# Side-chain changes in a minibinder against a methyltransferase domain

## The starting interface

The target is a methyltransferase domain-containing protein, and the binder is a 67-residue helical miniprotein. All structures and binding outcomes here are computed, and none has been tested experimentally.

Target sequence: MDLPRQFLIREGDLRILNPFSPAKLADLGRVLKLTPGTTLVDFCSGRGEMLCTWARDYGITGVGVDISTTWVSEATQRATELGVSVEFRHGDAATFVSPDKSDIAACIGATWIGDGIEGTIKIIQRSLKPGGMLLIGEPYWRLDPPDQETVTACHMAAKDDLRDLPGLVAHFGDLGYDVVEMMLSNQDDWDRYEAAHWLNIRRWLDANPTDPLHAEMRAELDTAPVSHVRYQRDYLGWGVFALIER

Starting design: DYMTREEVKEEMKKLAEEAKKLGIDNINFDELLEFFEELNDEKLISKESAKRYMYYALRFPPWFFSR

Structure prediction before any mutation:
């Protein structure tokens, strides 16, 4: 089953579906000191780029789970293309438990599977070895939004839908975890991610002049770059946090 | 326990209307409905997960569709 066409148009052929660059994703693997044979389970693995490139570059092995058949198929093809030992499964990440416990359990940008961070940790820790590492990717307020217009432009209904960065880090501690690494998207990373969508939309518009979605996608591109620099670029943050239980 | 197609449609209509009251215009509702109907037909997600995922997909679509 394909995702809604508007999302497929924006995402195009992007391999990373978050505001990390390929270089930043590789750097995360490096600073985590991944070694050959490290095992990882990725909950909501998307197109599989983290598992596949970390397998290629650092020798990890692992399993990814996602509800999108399209993304699981693309991730599997990516693993084949790179010649790496990573498996992708179509299923519900919220109920998945790996029979072989892993060194690392990750949920990157998808803590909605557990209705927030605490519930997501409860889900993914079931697949984690004692003393293993959690990787959580999560948005936060980079700056306190001054009004509802800004909150809405950043895709939230209320300011309290996101924590700020100190609050997010404190929350991991309140749950009983040491934060042992943190890697954040900077504003340029956000620019690269958002602009990739703008370019994908423009190429699609040029290729599909009579599609019923043309007017809607045209209107989106007309406003998205200004909205980005007015609102999202300043106020939205995103990062990956490595956690070990106290 | 799994939702029927009728239950999925009714839940999604309710959630989309709630999101609209908050000023969140929907993406392609019909395509998203088809997505969840097929997942539930395949018995891939429990009723509890289905309701949660429909909520996030309709209320916080950029979050639900990022990875």
């Amino acid at each position: 089953m394909d995702l809604p066409r508007q999302f497929l148009i924006r995402e195009g052929d992007l391999r990373i579906l978050n505001p990390f660059s390929p270089a930043k994703l590789a750097d995360l693997g490096r600073v985590l000191k991944l070694t050959p044979g490290t095992t990882l389970v990725d909950f909501c693995s998307g197109r599989g780029e983290m598992l596949c490139t970390w397998a290629r570059d650092y020798g990890i092995t692992g399993v990814g789970v996602d509800i999108s058949t399209t993304w699981v198929s693309e991730a599997t093809q990516r693993a084949t293309e790179l010649g790496v030992s990573v498996e992708f499964r179509h299923g519900d990440a919220a109920t998945f438990v790996s029979p072989d416990k892993s060194d690392i359990a990750a949920c990157i940008g998808a803590t909605w599977i557990g209705d927030g961070i605490e519930g997501t940790i409860k889900i993914i820790q079931r697949s984690l070895k004692p003393g293993g590492m959690l990787l959580i990717g999560e948005p936060y307020w980079r700056l306190d939004p001054p009004d509802q217009e800004t909150v809405t432009a950043c895709h939230m209904a209320a300011k309290d839908d996101l924590r700020d960065l100190p609050g997010l880090v404190a929350h991991f501690g309140d749950l009983g975890y040491d934060v042992v690494e943190m890697m954040l998207s900077n504003q340029d990373d956000w620019d690269r991610y958002e602009a990739a969508h703008w370019l994908n939309i423009r190429r699609w518009l040029d290729a599909n002049p009579t599609d019923p979605l043309h007017a809607e996608m045209r209107a989106e591109l007309d406003t998205a770059p200004v909205s980005h620099v007015r609102y999202q670029r300043d106020y939205l943050g995103w990062g990956v946090f490595a956690l070990i239980e106290r | 326990d799994y939702m029927t197609r009728e239950e999925v449609k009714e839940e999604m209509k309710k959630l989309a209307e709630e999101a609209k009251k908050l000023g969140i215009d929907n993406i392609n509702f019909d395509e998203l409905l088809e997505f969840f109907e097929e997942l539930n037909d395949e018995k891939l997600i429990s009723k509890e997960s289905a309701k949660r995922y429909m909520y996030y997909a309709l209320r916080f679509p950029p979050w639900f569709f990022s990875r």

Binder helix 2 lies along the target's N-terminus, and helix 3 meets target Asp92, Trp112 and Asp115. The short, aromatic helix 4 sits among target Phe7, Trp112 and His155, while the binder's tail reaches target Asp66. Each variant is built on, and compared with, the current lead, meaning the best design so far.

## Helix 2 and the C-terminal end

The first variant combines Glu38Val and Arg67Ile. Binder Glu38 rests on target Met1. Binder Arg67 forms a salt bridge with target Asp66, hydrogen-bonds through its backbone to Leu17 and Asn18, and lies against Trp71 and Trp112. The variant is predicted to bind far more loosely, with no reliable pose. Isoleucine has neither arginine's reach nor its charge, a likely cause, although the two changes are not separated.

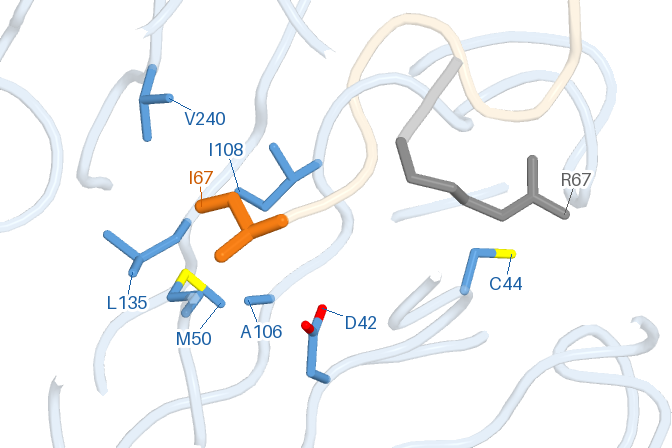
Arg67Ile is overlaid on the starting pose near target Asp42, Cys44, Met50 and Ile108, with the old side chain gray, the new one orange and target residues blue. Throughout, dashed lines are the polar contacts of just the one model drawn; the description keeps to bonds found in a majority of the models.

Glu31Asp and Phe65Tyr alter binder residues that flank target Pro4: Glu31 also hydrogen-bonds to the Arg5 backbone, and Phe65 also contacts Leu3 and Phe7. Predicted binding is diminished. Tyr65 keeps those partners, but the shorter Asp31 only grazes the target and loses the hydrogen bond. Binder Trp63 also shifts from target Trp112 toward Pro139 and His155. Either the lost reach or a hydroxyl in a nonpolar patch could be responsible.

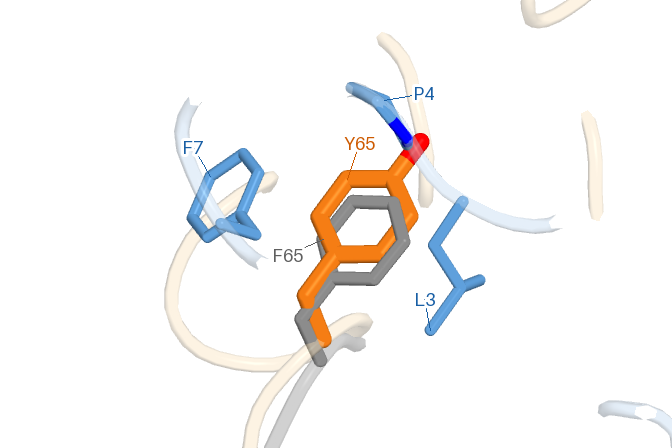
Phe65Tyr is shown with target Leu3, Pro4 and Phe7.

## In and around helix 4

Phe60His and Phe64Ile replace binder rings that lie on target Met156 and Asp161, and on Trp112, respectively. With both introduced, the prediction is a large impairment, and no dependable pose emerges. Histidine is more polar and isoleucine lacks a flat face, so either may fit its surface poorly.

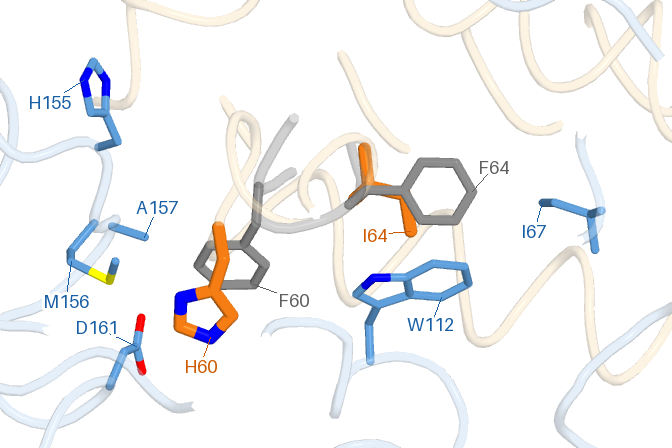
Phe60His and Phe64Ile are shown with target Trp112, His155, Met156 and Asp161.

Phe60Trp and Phe64Glu replace the same rings, again at target Met156, Asp161 and Trp112. This variant is also expected to bind far more loosely, and its placement is uncertain. Tryptophan may be too bulky, or glutamate may be costly to bury. Both variants remove Phe64, suggesting without proving that its ring matters.

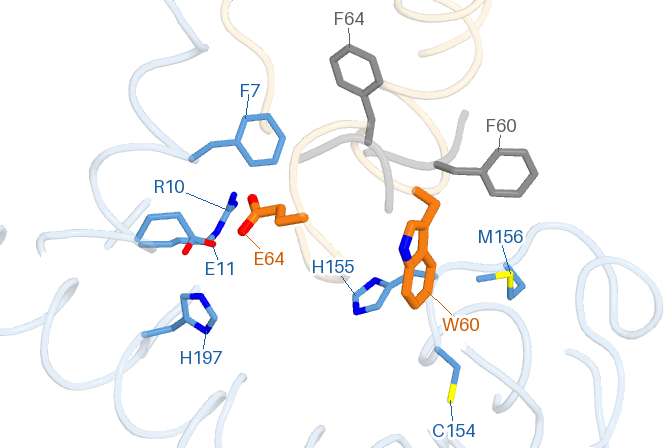
Phe60Trp and Phe64Glu are shown with target Phe7, Arg10, Glu11, His155 and Met156.

Tyr56Met comes with Ser66Leu. Binder Tyr56 covers target Trp112 and hydrogen-bonds to Asp115, while binder Ser66 hydrogen-bonds to the target's Gly109 backbone. Modelled binding is greatly diminished, leaving no credible pose. Both changes remove a hydroxyl, and leucine may also crowd the space that serine occupies.

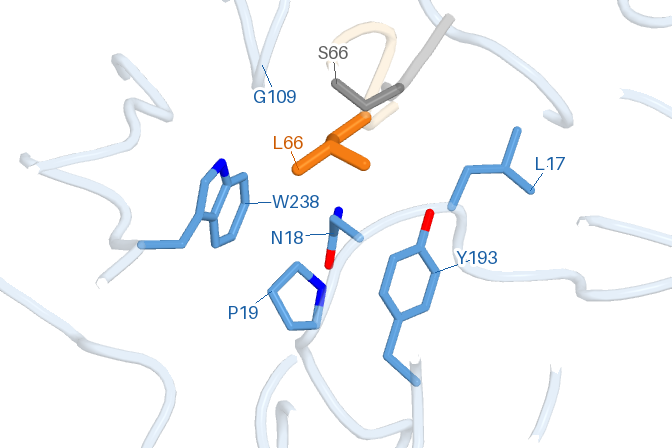
Ser66Leu is shown with target Leu17, Asn18, Gly109 and Trp238.

Leu32Met and Pro62Phe change binder residues that touch target Pro4 and His155, respectively. The computed verdict is an improvement, and this variant becomes the current lead. Met32 stays on Pro4, while Phe62 keeps His155 and adds target Arg10. Binder Glu42 gains a hydrogen bond to target His90, and binder Phe64 reaches target Ile67, though Trp63 loses its backbone hydrogen bond to target Trp112. Broader coverage by the new ring is plausible, but neither change can be credited alone.

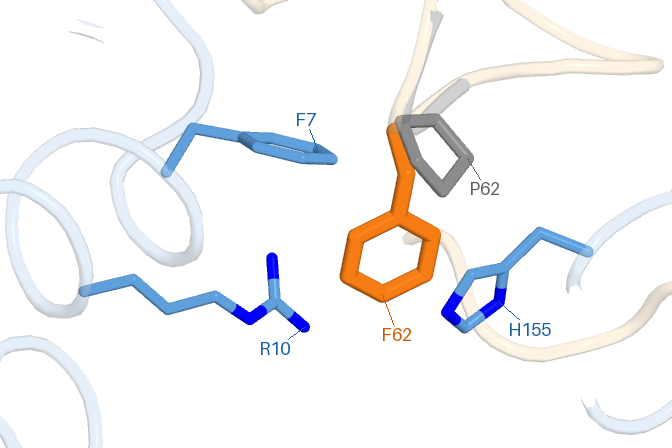
Pro62Phe is shown with target Phe7, Arg10 and His155.

Phe35Thr and Phe60Thr follow. Binder Phe35 spans target Asp2, Leu3, Pro4 and Ile67, and Phe60 lies on target Met156 and Asp161. The variant is predicted to bind far more loosely and finds no settled pose. Small, polar threonines probably leave these separate patches poorly covered.

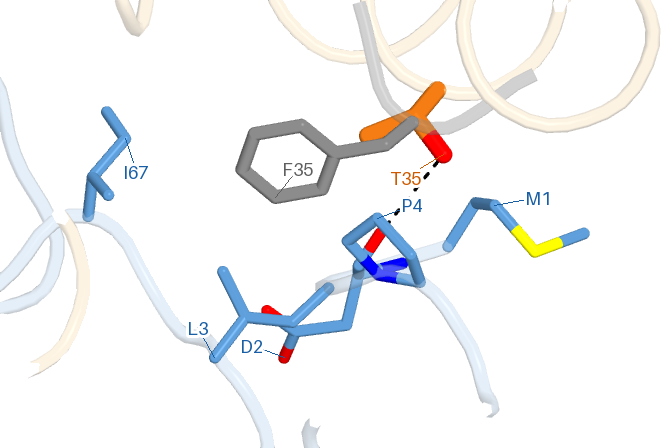
Phe35Thr is shown with target Met1, Asp2, Leu3, Pro4 and Ile67.

## The interface rim and the aromatic cluster

Glu38Tyr alters a binder residue that now only brushes target Met1, and Phe60Tyr revisits the ring on target Met156 and Asp161. Predicted binding is essentially preserved, so the current lead stays. Tyr38 reaches target Asp2 and Thr69, while Tyr60 adds Ala157 and a hydrogen bond to Asp161. These gains may be offset by the loss of the binder's Glu42 and Phe64 contacts with target His90 and Ile67.

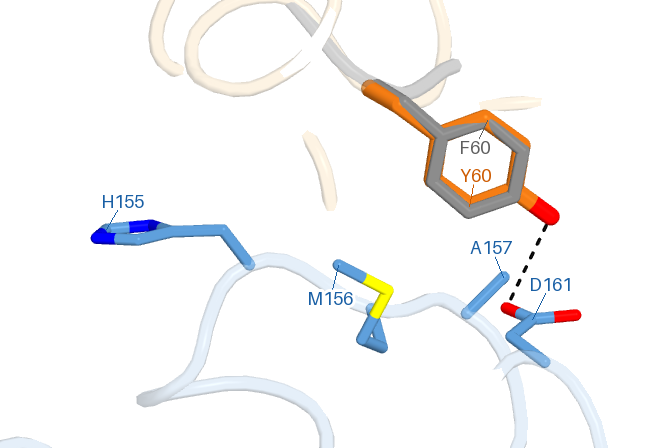
Phe60Tyr is shown with target His155, Met156, Ala157 and Asp161.

Pro61Leu and Trp63Gln replace binder residues resting on target Phe7 and Trp112, respectively. The modelled result is a large impairment. Leu61 merely skims target Arg10, Gln63 holds no consistent contact, and binder Glu31 loses its hydrogen bond to target Arg5. New contacts from binder Asn28 do not compensate. Losing the indole, or the proline that starts helix 4, may unseat this segment.

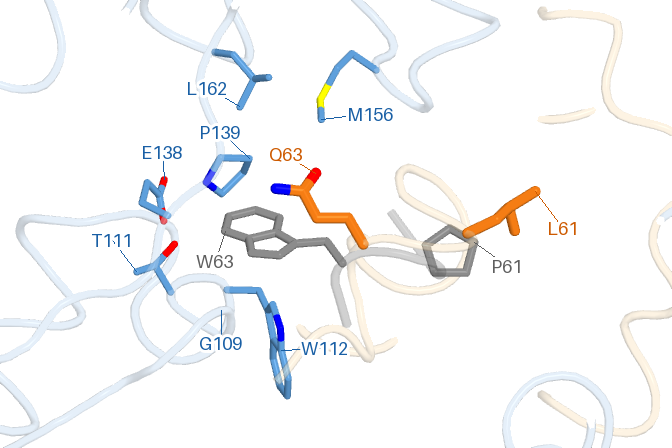
Trp63Gln and Pro61Leu are shown with target Gly109, Trp112, Pro139 and Met156.

Glu38Asn and Phe62Met change the binder's marginal contact with target Met1 and its ring on Arg10 and His155. The variant is expected to bind much like the current lead and is not adopted. Asn38 has no lasting partner, and Met62 retains only His155. Position 38 therefore seems to contribute little, and position 62 appears not to need a ring or the Arg10 contact.

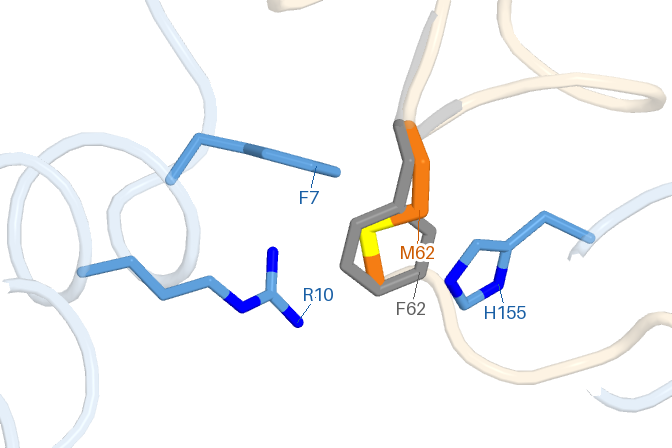
Phe62Met is shown with target Phe7, Arg10 and His155.

Leu22Ala accompanies Trp63Phe. Binder Leu22 is only just within reach of target Ala157, and Trp63 lies on target Trp112. Computed binding is roughly preserved, and neither change is kept. Ala22 remains peripheral, while Phe63 settles among target Pro139, His155, Met156 and Leu236. A smaller aromatic ring apparently suffices in this largely nonpolar pocket.

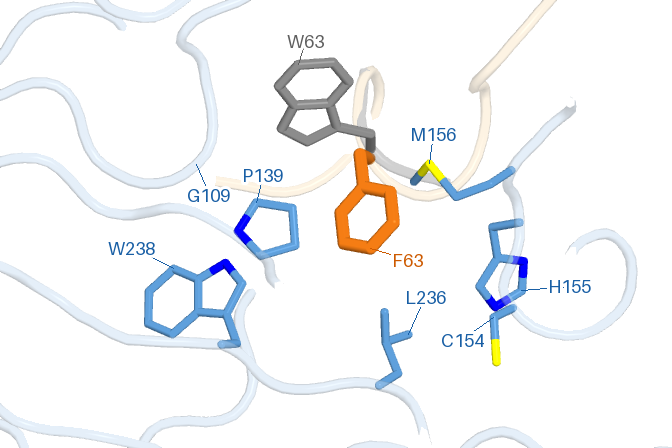
Trp63Phe is shown with target Pro139, His155, Met156 and Leu236.

Trp63Ser and Phe65Ile remove the binder's rings on target Trp112 and on Leu3, Pro4 and Phe7. The prediction is a severe impairment, without a trustworthy pose. Serine offers little nonpolar surface, and branched isoleucine may fit poorly where a flat ring sat.

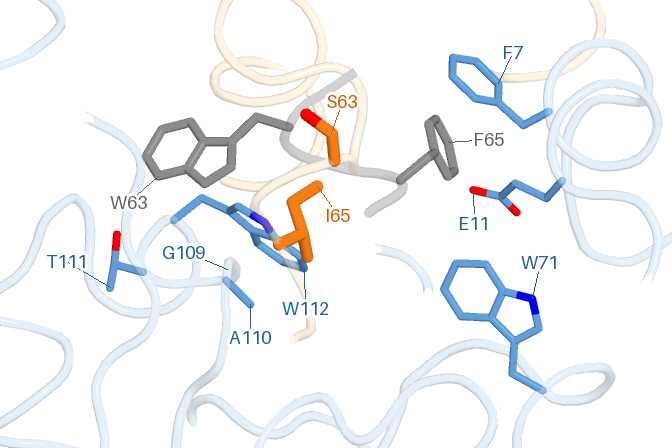
Trp63Ser and Phe65Ile are overlaid on the current lead's pose near target Phe7, Glu11, Trp71 and Trp112.

## The connecting loops and helix 3

Ile27Ser and Leu44Ile change binder loop residues that touch target Phe7 and His90, respectively. The variant is predicted to bind more tightly and becomes the current lead. Ser27 hydrogen-bonds to target Gln6 and Glu216, and Ile44 contacts Gly91 as well as His90. Binder Asn28 trades its hydrogen bond to target Gln6 for contact with Pro4, and Glu31 loses a salt bridge to target Arg5. A small hydroxyl may suit this polar edge, though Ile44 could share the credit.

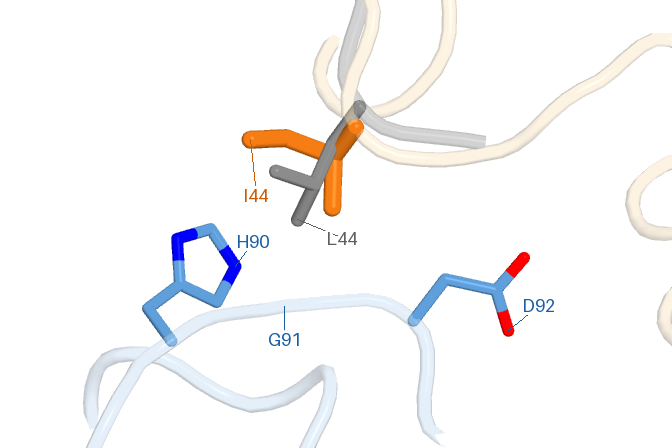
Leu44Ile is shown with target His90, Gly91 and Asp92.

Tyr56Lys is paired with Trp63Leu. Binder Tyr56 engages target Trp112 and Asp115. In the current lead, Trp63 sits among target Pro139, His155, Met156 and Leu236, hydrogen-bonding to the His155 backbone. Predicted binding is diminished. Lys56 keeps Trp112 but does not pair with Asp115, despite its opposite charge. Leu63 retains only Met156 from the pocket and gains a backbone hydrogen bond to Trp112. Both sites probably fit rings better.

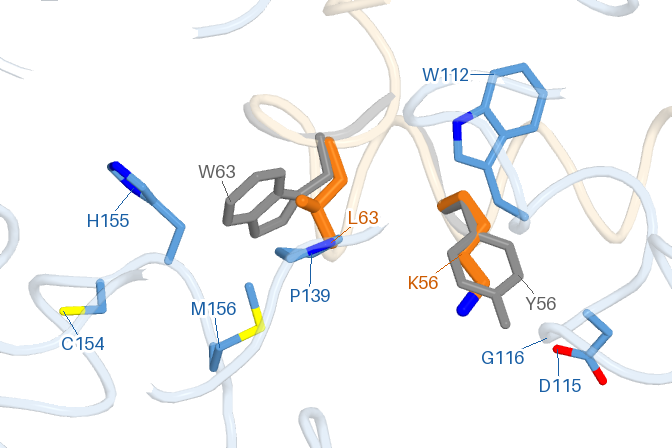
Trp63Leu and Tyr56Lys are shown with target Trp112, Asp115, Pro139, His155 and Met156.

Asn28Leu and Ser49Asn alter the binder's contact with target Pro4 and its hydrogen bond to Asp92. The computed verdict is no appreciable change, so the current lead stands. Asn49 keeps that bond, and Leu28 moves onto target Gln6 and Phe7. Binder Glu42 regains target His90, while Ser27 loses target Glu216, so gains and losses may cancel.

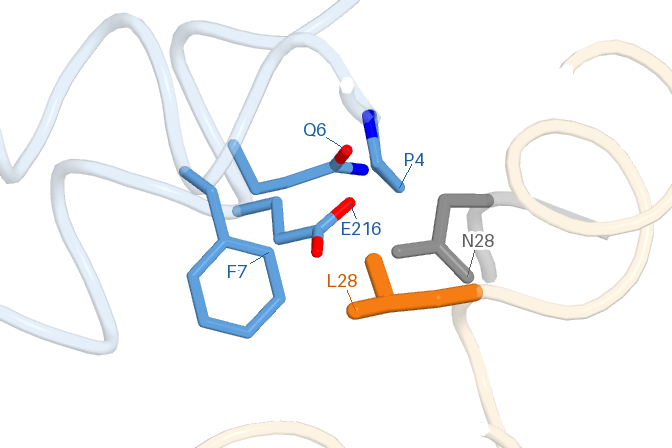
Asn28Leu is shown with target Pro4, Gln6, Phe7 and Glu216.

## The assembled interface

The best design carries Ile27Ser, Leu32Met, Leu44Ile and Pro62Phe. It is predicted to bind far better than the starting design, with a confidently modelled interface.

Final design: DYMTREEVKEEMKKLAEEAKKLGIDNSNFDEMLEFFEELNDEKIISKESAKRYMYYALRFPFWFFSR

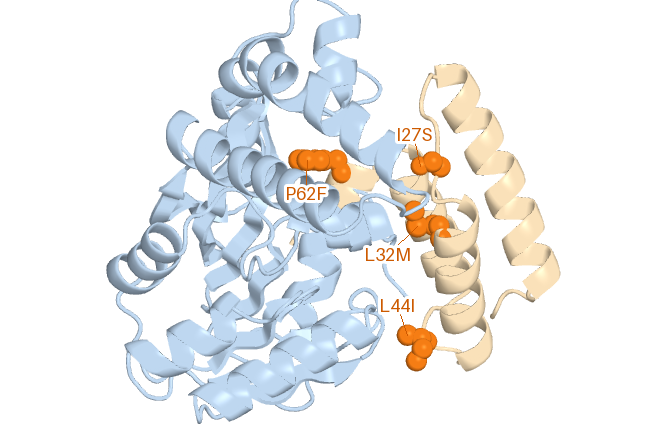
The final complex shows the target in pale blue, the binder in pale orange and the changed side chains as orange spheres.

## What the target wants from a binder

The predictions favor an aromatic core, although changes came in pairs and individual roles remain inferences. Binder Phe35 and Phe65 cover the target's N-terminal patch, while Tyr53, Tyr56 and Phe64 surround target Trp112. Position 60 accepts phenylalanine or tyrosine over target Met156, and position 63 accepts tryptophan or phenylalanine in the neighboring pocket. Position 62 takes phenylalanine or methionine against target His155.

Around this core, the favored designs keep binder Arg67 for target Asp66, Glu31 for the Arg5 backbone, and hydrogen-bond donors at 49, 53 and 56 for Asp92 and Asp115. Serine at 27, methionine at 32 and isoleucine at 44 accompany the predicted gains. Positions 22, 28 and 38 appear permissive.

The predictions disfavor replacing the rings at 35, 56, 60, 63, 64 and 65 with small, aliphatic or charged side chains. Variants that lose Pro61, Ser66 or Arg67 also fare poorly, and extra contacts at the rim do not by themselves improve predicted binding.